Nanobody variants against a DUF2267 domain-containing protein

The target, a DUF2267 domain-containing protein from Pseudomonadota: MVDARDCASLPTTNMAWNMVVGVLHAFRWRLQVTQVVAFAAVLPPMIRALFIEDWDPEKAALPFGEPADWLADVCSIRTRHNFSPPDAVASVASALRKHVDADAFESVLAHLPSGASRYWQPKPPSN

The starting nanobody: EVQLVESGGGLVQPGGSLRLSCAASGFFFFVRYMSWVRQAPGKGLEWIGRIDDDGFTEYNPSLQSLVTISRDNSKNTLYLQMNSLRAEDTATYYCARGAIISGAMDYWGQGTTVTVSS

Co-folded model of the target and the binder:
């Protein structure tokens, strides 16, 4: 169903599938039900399935918070991966953006809380 | 439906070795932390260890020289290798799935019984 190249290239050095899904779920926790559905619609099918796995739509959304709060949520159980935790969210953002329609993705983010665009900012280019 | 099915238990002599298996289905195994826990007769639960989705392991310090946890994501299977078994290792052994972010064990298997006896 999902092209192996579309999904299999998301994990990179120091980035495991659990971290990818953790970044997706930490974002999902901050969205209302209609926002979750809207964001899921622009994801590749396998990533969409992972994004909504174990979702409780009756649980109240968390405040959007700041980047430190997002990273703490993502890293709460992955102490070995903390040698790259400062850029974990941005690394997943960079990988995901290679696999979505750019205009659709930006359009969805524009209709979500203002922190959403910050959450999905890609890693800045290396020097 | 999430399922975890342990196998490989049985009777083993002291000093022997045993490998337990846990077959997983109904969820994305390759993204999950997985754990082994045991319960000796009449005792509480004892955590054995955890393996991350990419193979990194963490063990109960009191057991870490005696056990090895591994996984095969292509087979959706978790393993526990136990060596130099002693009578006190007699227990029911369970595998458990970790929640994505919290890591809390959210689904458990039925267990497989290991008896170490001469």
């Amino acid at each position: 169903m999902v092209d192996a190249r579309d999904c299999a290239s998301l994990p990179t050095t120091n980035m495991a599938w659990n971290m990818v899904v953790g970044v997706l779920h930490a974002f999902r926790w901050r969205l209302q039900v209609t926002q979750v559905v809207a964001f899921a619609a622009v994801l590749p099918p396998m990533i969409r399935a992972l994004f909504i796995e174990d979702w409780d739509p009756e649980k109240a959304a968390l405040p959007f918070g700041e980047p430190a709060d997002w990273l703490a949520d993502v890293c709460s159980i992955r102490t070995r991966h903390n040698f790259s935790p400062p850029d974990a969210v941005a690394s997943v953002a960079s990988a995901l953006r290679k696999h979505v329609d750019a205009d659709a993705f930006e359009s969805v983010l524009a209709h979500l809380p203002s922190g959403a665009s910050r959450y999905w900012q890609p890693k800045p280019p290396s020097n | 439906e999430v399922q975890l099915v342990e196998s490989g238990g049985g009777l083993v002599q002291p000093g022997g070795s045993l490998r337990l298996s846990c077959a997983a289905s109904g969820f994305f195994f390759f993204v999950r932390y997985m754990s082994w826990v045991r319960q000796a007769p009449g005792k509480g639960l004892e955590w054995i260890g955890r393996i991350d989705d990419d193979g990194f392991t963490e063990y109960n310090p009191s057991l870490q020289s005696l056990v090895t946890i591994s996984r095969d994501n292509s087979k959706n299977t978790l393993y526990l290798q136990m060596n130099s078994l002693r009578a006190e290792d007699t227990a029911t052994y369970y595998c458990a799935r970790g929640a994505i972010i919290s890591g809390a064990m959210d689904y458990w298997g039925q267990g497989t019984t290991v008896t170490v006896s001469s």

The site combined helical target residues, including Trp17 through Trp29, Ala49 and Leu50, with loops around Asp54 and Ile77. Numbering is sequential along each chain and follows no antibody scheme. All structures and binding effects here were computed from models, and none was measured. Each round mutated the best design so far, called the template, and was compared with it.

Round 1 changed phenylalanine 30 to tyrosine and valine 31 to serine in CDR1, and was predicted to weaken binding greatly. Phe30 had rested against target Trp17 and Met46, and Val31 against Trp17 and Val21. The variant could not be placed reliably. Hydroxyls may suit this greasy patch poorly, though the two effects were not separated.

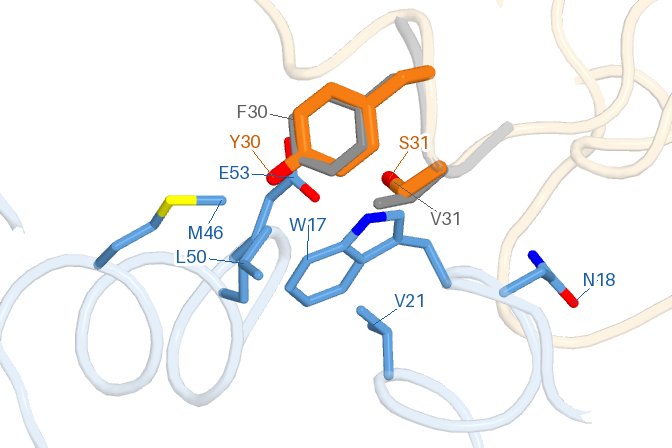
Phenylalanine 30 to tyrosine and valine 31 to serine, overlaid on the template's pose, with old side chains gray, new ones orange and target residues, including Trp17, Val21 and Met46, blue. The close-ups each come from a single predicted structure, whose polar contacts are dashed; the text goes by what most predictions agree on, which may be fewer bonds.

Round 2 combined tyrosine 33 to leucine in CDR1 with arginine 97 to tyrosine in CDR3, and was predicted to be strongly deleterious. Tyr33 had contacted target Asn18, Ile77 and Arg78 and hydrogen-bonded to the Ile77 backbone, while Arg97 formed a salt bridge with target Asp54. No dependable complex emerged, plausibly because both the hydroxyl at 33 and the charge at 97 were gone.

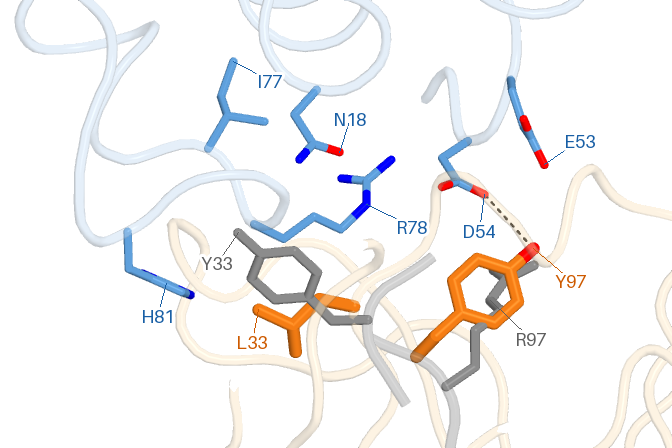
Tyrosine 33 to leucine and arginine 97 to tyrosine, with target Asn18, Asp54, Ile77 and Arg78.

In round 3, phenylalanine 56 to lysine in CDR2 and isoleucine 101 to valine in CDR3 made binding much less likely, by the model. Phe56 had lain against target Arg80, and Ile101 against Gly22, His25, Ala26, Trp29 and Asp73. The new arrangement was uncertain, but lysine could repel Arg80, and the shorter valine might cover the helix less fully.

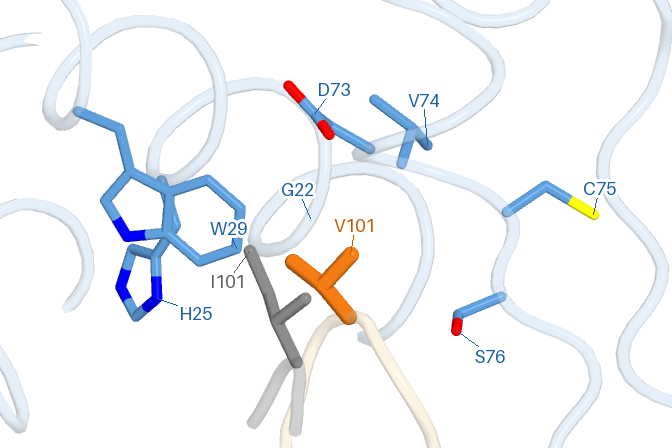
Isoleucine 101 to valine, with target Gly22, His25, Trp29 and Asp73.

Round 4 changed the binder's aspartate 54 to glutamate in CDR2 and serine 102 to glycine in CDR3, and was predicted to strengthen binding greatly. The aspartate had formed a salt bridge with target Arg80 and a hydrogen bond with His81, whereas the longer glutamate lay against Ala16. Ser102 had only grazed target Ile77, but Gly102 made a backbone hydrogen bond to Ser76, replacing one from binder Ile101. Glycine's flexibility may have let the loop settle, although neither mutation can be credited alone. This variant became the template.

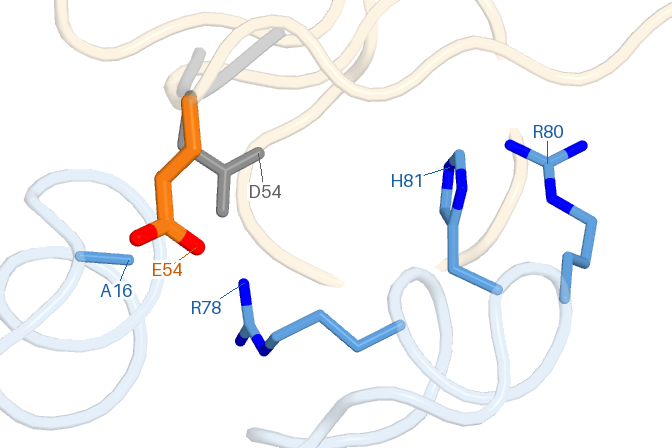
Aspartate 54 to glutamate, with target Ala16, Arg80 and His81.

Round 5, tyrosine 33 to aspartate with glutamate 54 back to aspartate, was predicted to be very harmful. In this template, Tyr33 leaned on target Asn18 and Glu54 on Ala16. Shorter side chains might reach neither, though the model gave no trustworthy structure to check.

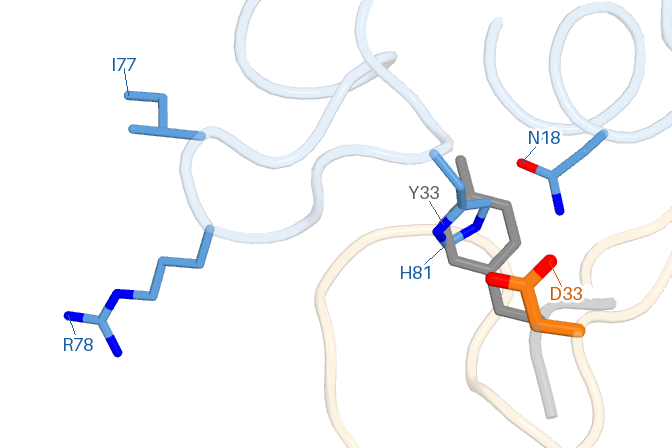
Tyrosine 33 to aspartate, with target Asn18, Ile77, Arg78 and His81.

Round 6 made tyrosine 33 to leucine alone, and the variant was predicted to bind far worse. Its placement became unreliable, suggesting that a branched aliphatic group could not replace the flat ring against target Asn18.

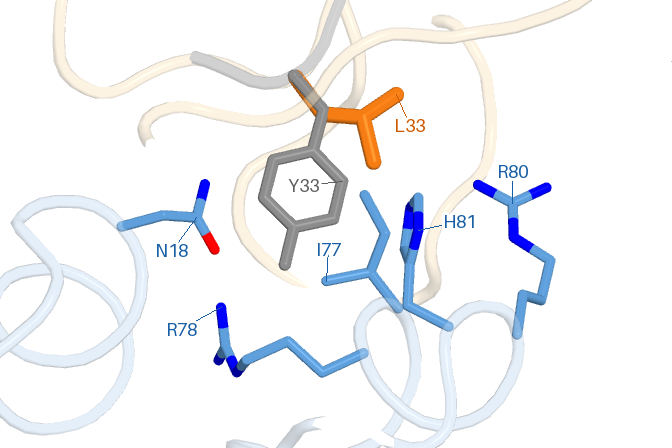
Tyrosine 33 to leucine, overlaid on the template's pose, with target Asn18 and Ile77.

Round 7, arginine 97 to tyrosine alone, was predicted to be highly deleterious. Neutral tyrosine could not keep the salt bridge to target Asp54, which may explain why no convincing complex formed.

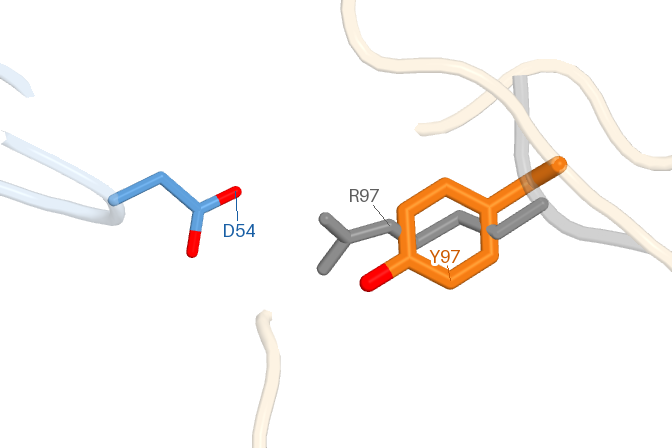
Arginine 97 to tyrosine, overlaid on the template's pose, with target Asp54.

Round 8 changed arginine 50 to lysine and aspartate 52 to glycine in CDR2, and was predicted to weaken binding sharply. Arg50 had pressed against target Arg80 despite their like charges, while Lys50 only brushed Ile77 and His81. Gly52 lost the aspartate's faint contact with target His81, and binder Ile101 gained contact with Gly22. Looser CDR2 packing or a floppier loop may have outweighed that gain.

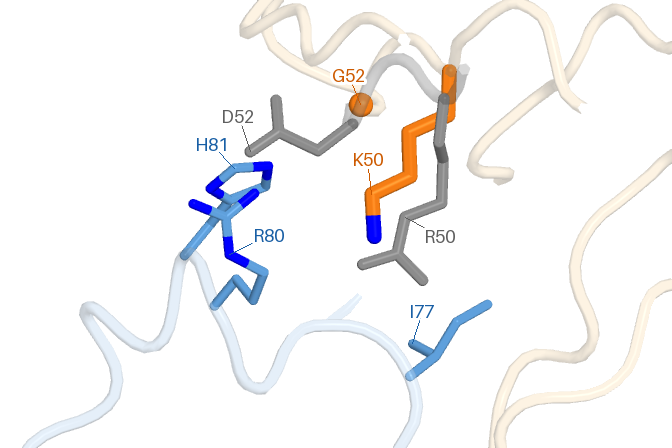
Arginine 50 to lysine and aspartate 52 to glycine, with target Ile77, Arg80 and His81.

In round 9, phenylalanine 30 to tyrosine and glutamate 54 to aspartate were together predicted to be very harmful. The original residues had touched target Trp17 and Ala16, respectively, and the variant had no well-defined position. Added polarity beside the tryptophan, shorter reach at 54, or both could have been responsible.

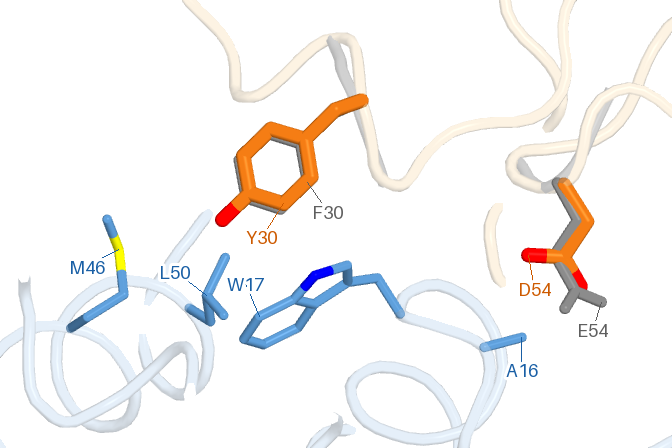
Phenylalanine 30 to tyrosine and glutamate 54 to aspartate, overlaid on the template's pose, with target Ala16 and Trp17.

Round 10, tyrosine 33 to aspartate alone, left the nanobody much less likely to bind, by the model. The ring against target Asn18 was gone, and no reliable fit remained. Since both leucine and aspartate fared badly, tyrosine's size and shape probably mattered more than polarity alone.

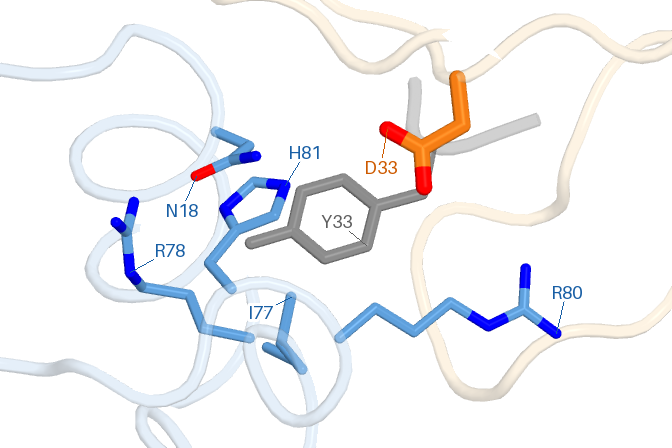
Tyrosine 33 to aspartate, with target Asn18, Ile77 and Arg80.

Round 11 changed phenylalanine 28 to tyrosine in CDR1, and was predicted to be strongly deleterious. Phe28 had nestled against target Met46, Ala49, Leu50 and Glu53, with a backbone hydrogen bond to Glu53. The variant's contacts could not be established, but this largely nonpolar spot may have had no room or partner for a hydroxyl.

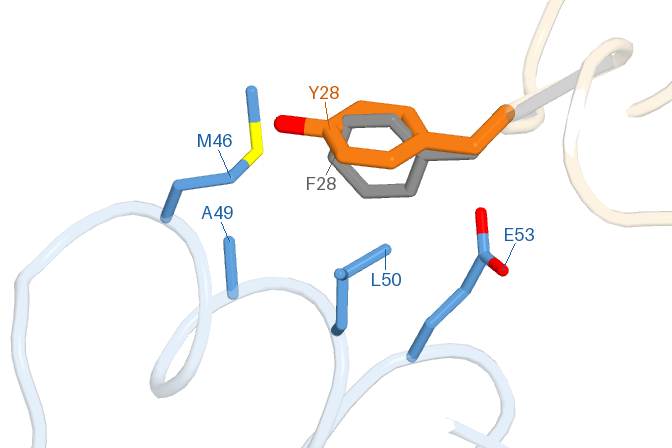
Phenylalanine 28 to tyrosine, overlaid on the template's pose, with target Met46, Ala49, Leu50 and Glu53.

Round 12 changed glycine 98 to isoleucine in CDR3, and was predicted to be beneficial. Gly98 had made no consistent target contact, and Ile98 only skimmed Ile77. Elsewhere, binder Arg50 gained a hydrogen bond to the Ile77 backbone, while binder Arg32 lost its salt bridge to Glu53 and binder Ile100 its contact with His25. These exchanges did not clearly explain the gain, though isoleucine may have stiffened the loop. This variant became the template.

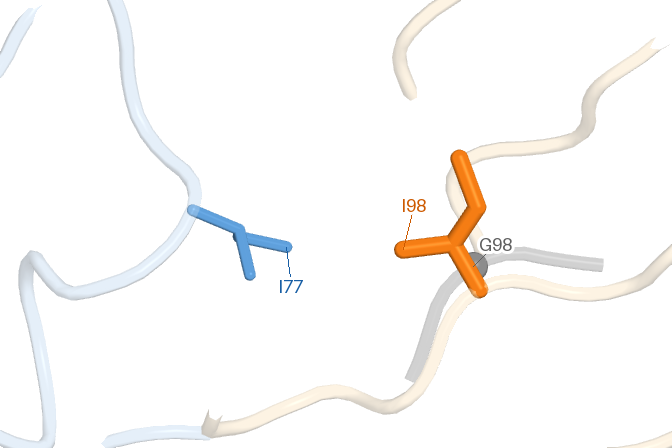
Glycine 98 to isoleucine, with target Ile77.

Round 13 paired tyrosine 33 to aspartate with aspartate 53 to glutamate in CDR2, and the variant was predicted to bind much worse. Tyr33 had contacted target Asn18 and Ile77, while Asp53 hydrogen-bonded to the backbone of Trp17 and Asn18. No credible pose resulted. Glutamate might overshoot those bonds, but the mutation at 33 had already been damaging alone.

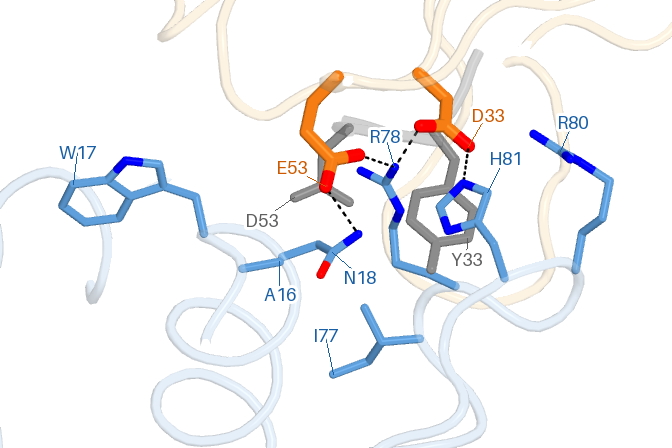
Tyrosine 33 to aspartate and aspartate 53 to glutamate, with target Trp17, Asn18 and Ile77.

In round 14, phenylalanine 28 to valine and glutamate 54 to tryptophan were predicted to weaken binding greatly. Phe28 had covered target Ala49, Leu50 and Glu53, and Glu54 had met Ala16. The variant's orientation was unresolved, but valine may have been too small for its site, or tryptophan too bulky.

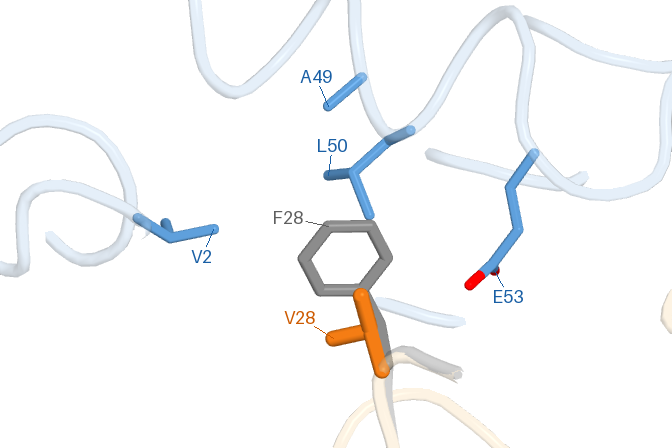
Phenylalanine 28 to valine, overlaid on the template's pose, with target Ala49, Leu50 and Glu53.

Round 15, phenylalanine 28 to proline with aspartate 53 to leucine, was predicted to be very harmful. Proline removed the aromatic ring and could have distorted the backbone bonded to target Glu53, while leucine's side chain could not hydrogen-bond to target Trp17 and Asn18. Either might explain the lack of a dependable complex.

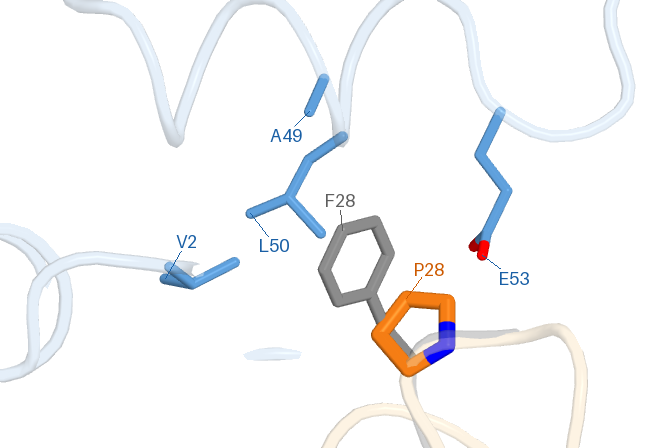
Phenylalanine 28 to proline, overlaid on the template's pose, with target Ala49, Leu50 and Glu53.

Round 16 changed arginine 97 to alanine, making binding far less likely, by the model. Arg97 had still paired with target Asp54, and the variant could not be positioned with confidence. Small alanine and large tyrosine both fared badly here, pointing to the lost charge as the likely cause.

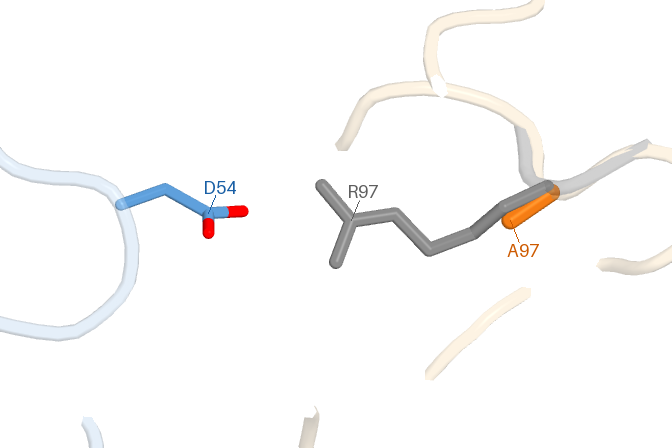
Arginine 97 to alanine, overlaid on the template's pose, with target Asp54.

Round 17 combined phenylalanine 30 to leucine with alanine 99 to valine in CDR3, and was predicted to be highly deleterious. Phe30 had rested on target Trp17, and Ala99 had lightly touched Ile77. With no reliable new structure, lost aromatic contact and crowding at 99 both remained possible causes.

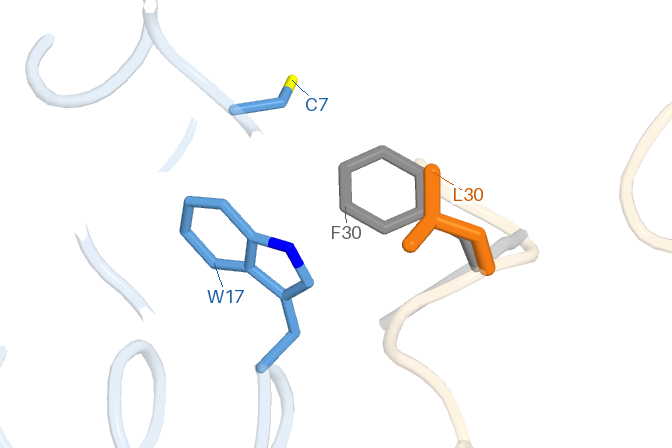
Phenylalanine 30 to leucine, overlaid on the template's pose, with target Cys7 and Trp17.

The best design overall came from round 12 and carried aspartate 54 to glutamate, glycine 98 to isoleucine and serine 102 to glycine. Its interface was modelled confidently, and it was predicted to bind far better than the start.

Its sequence: EVQLVESGGGLVQPGGSLRLSCAASGFFFFVRYMSWVRQAPGKGLEWIGRIDDEGFTEYNPSLQSLVTISRDNSKNTLYLQMNSLRAEDTATYYCARIAIIGGAMDYWGQGTTVTVSS

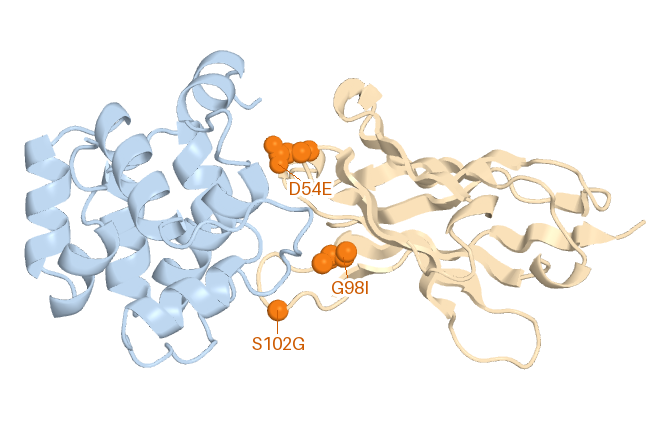
The whole final complex, with the target pale blue, the binder pale orange and side chains that differ from the start as orange spheres.

For this target, the predictions favor a hydrophobic, aromatic CDR1: phenylalanine at 28 against target Ala49 and Leu50, Phe30 and Val31 over target Trp17, and tyrosine at 33 against target Asn18 and Ile77. They also favor arginine at 97 facing target Asp54, which binder Arg32 engaged too. Single mutations support the choices at 28, 33 and 97, whereas those at 30 and 31 rest on paired changes.

With the same caution about pairs, the predictions favor Arg50 and Asp53 for hydrogen bonds to the target backbone, Ile101 against target His25 and Trp29, and Glu54 together with Gly102. Isoleucine was preferred to glycine at 98 despite little direct contact. The main things to avoid are adding a hydroxyl at 28, removing the CDR1 rings and neutralizing position 97.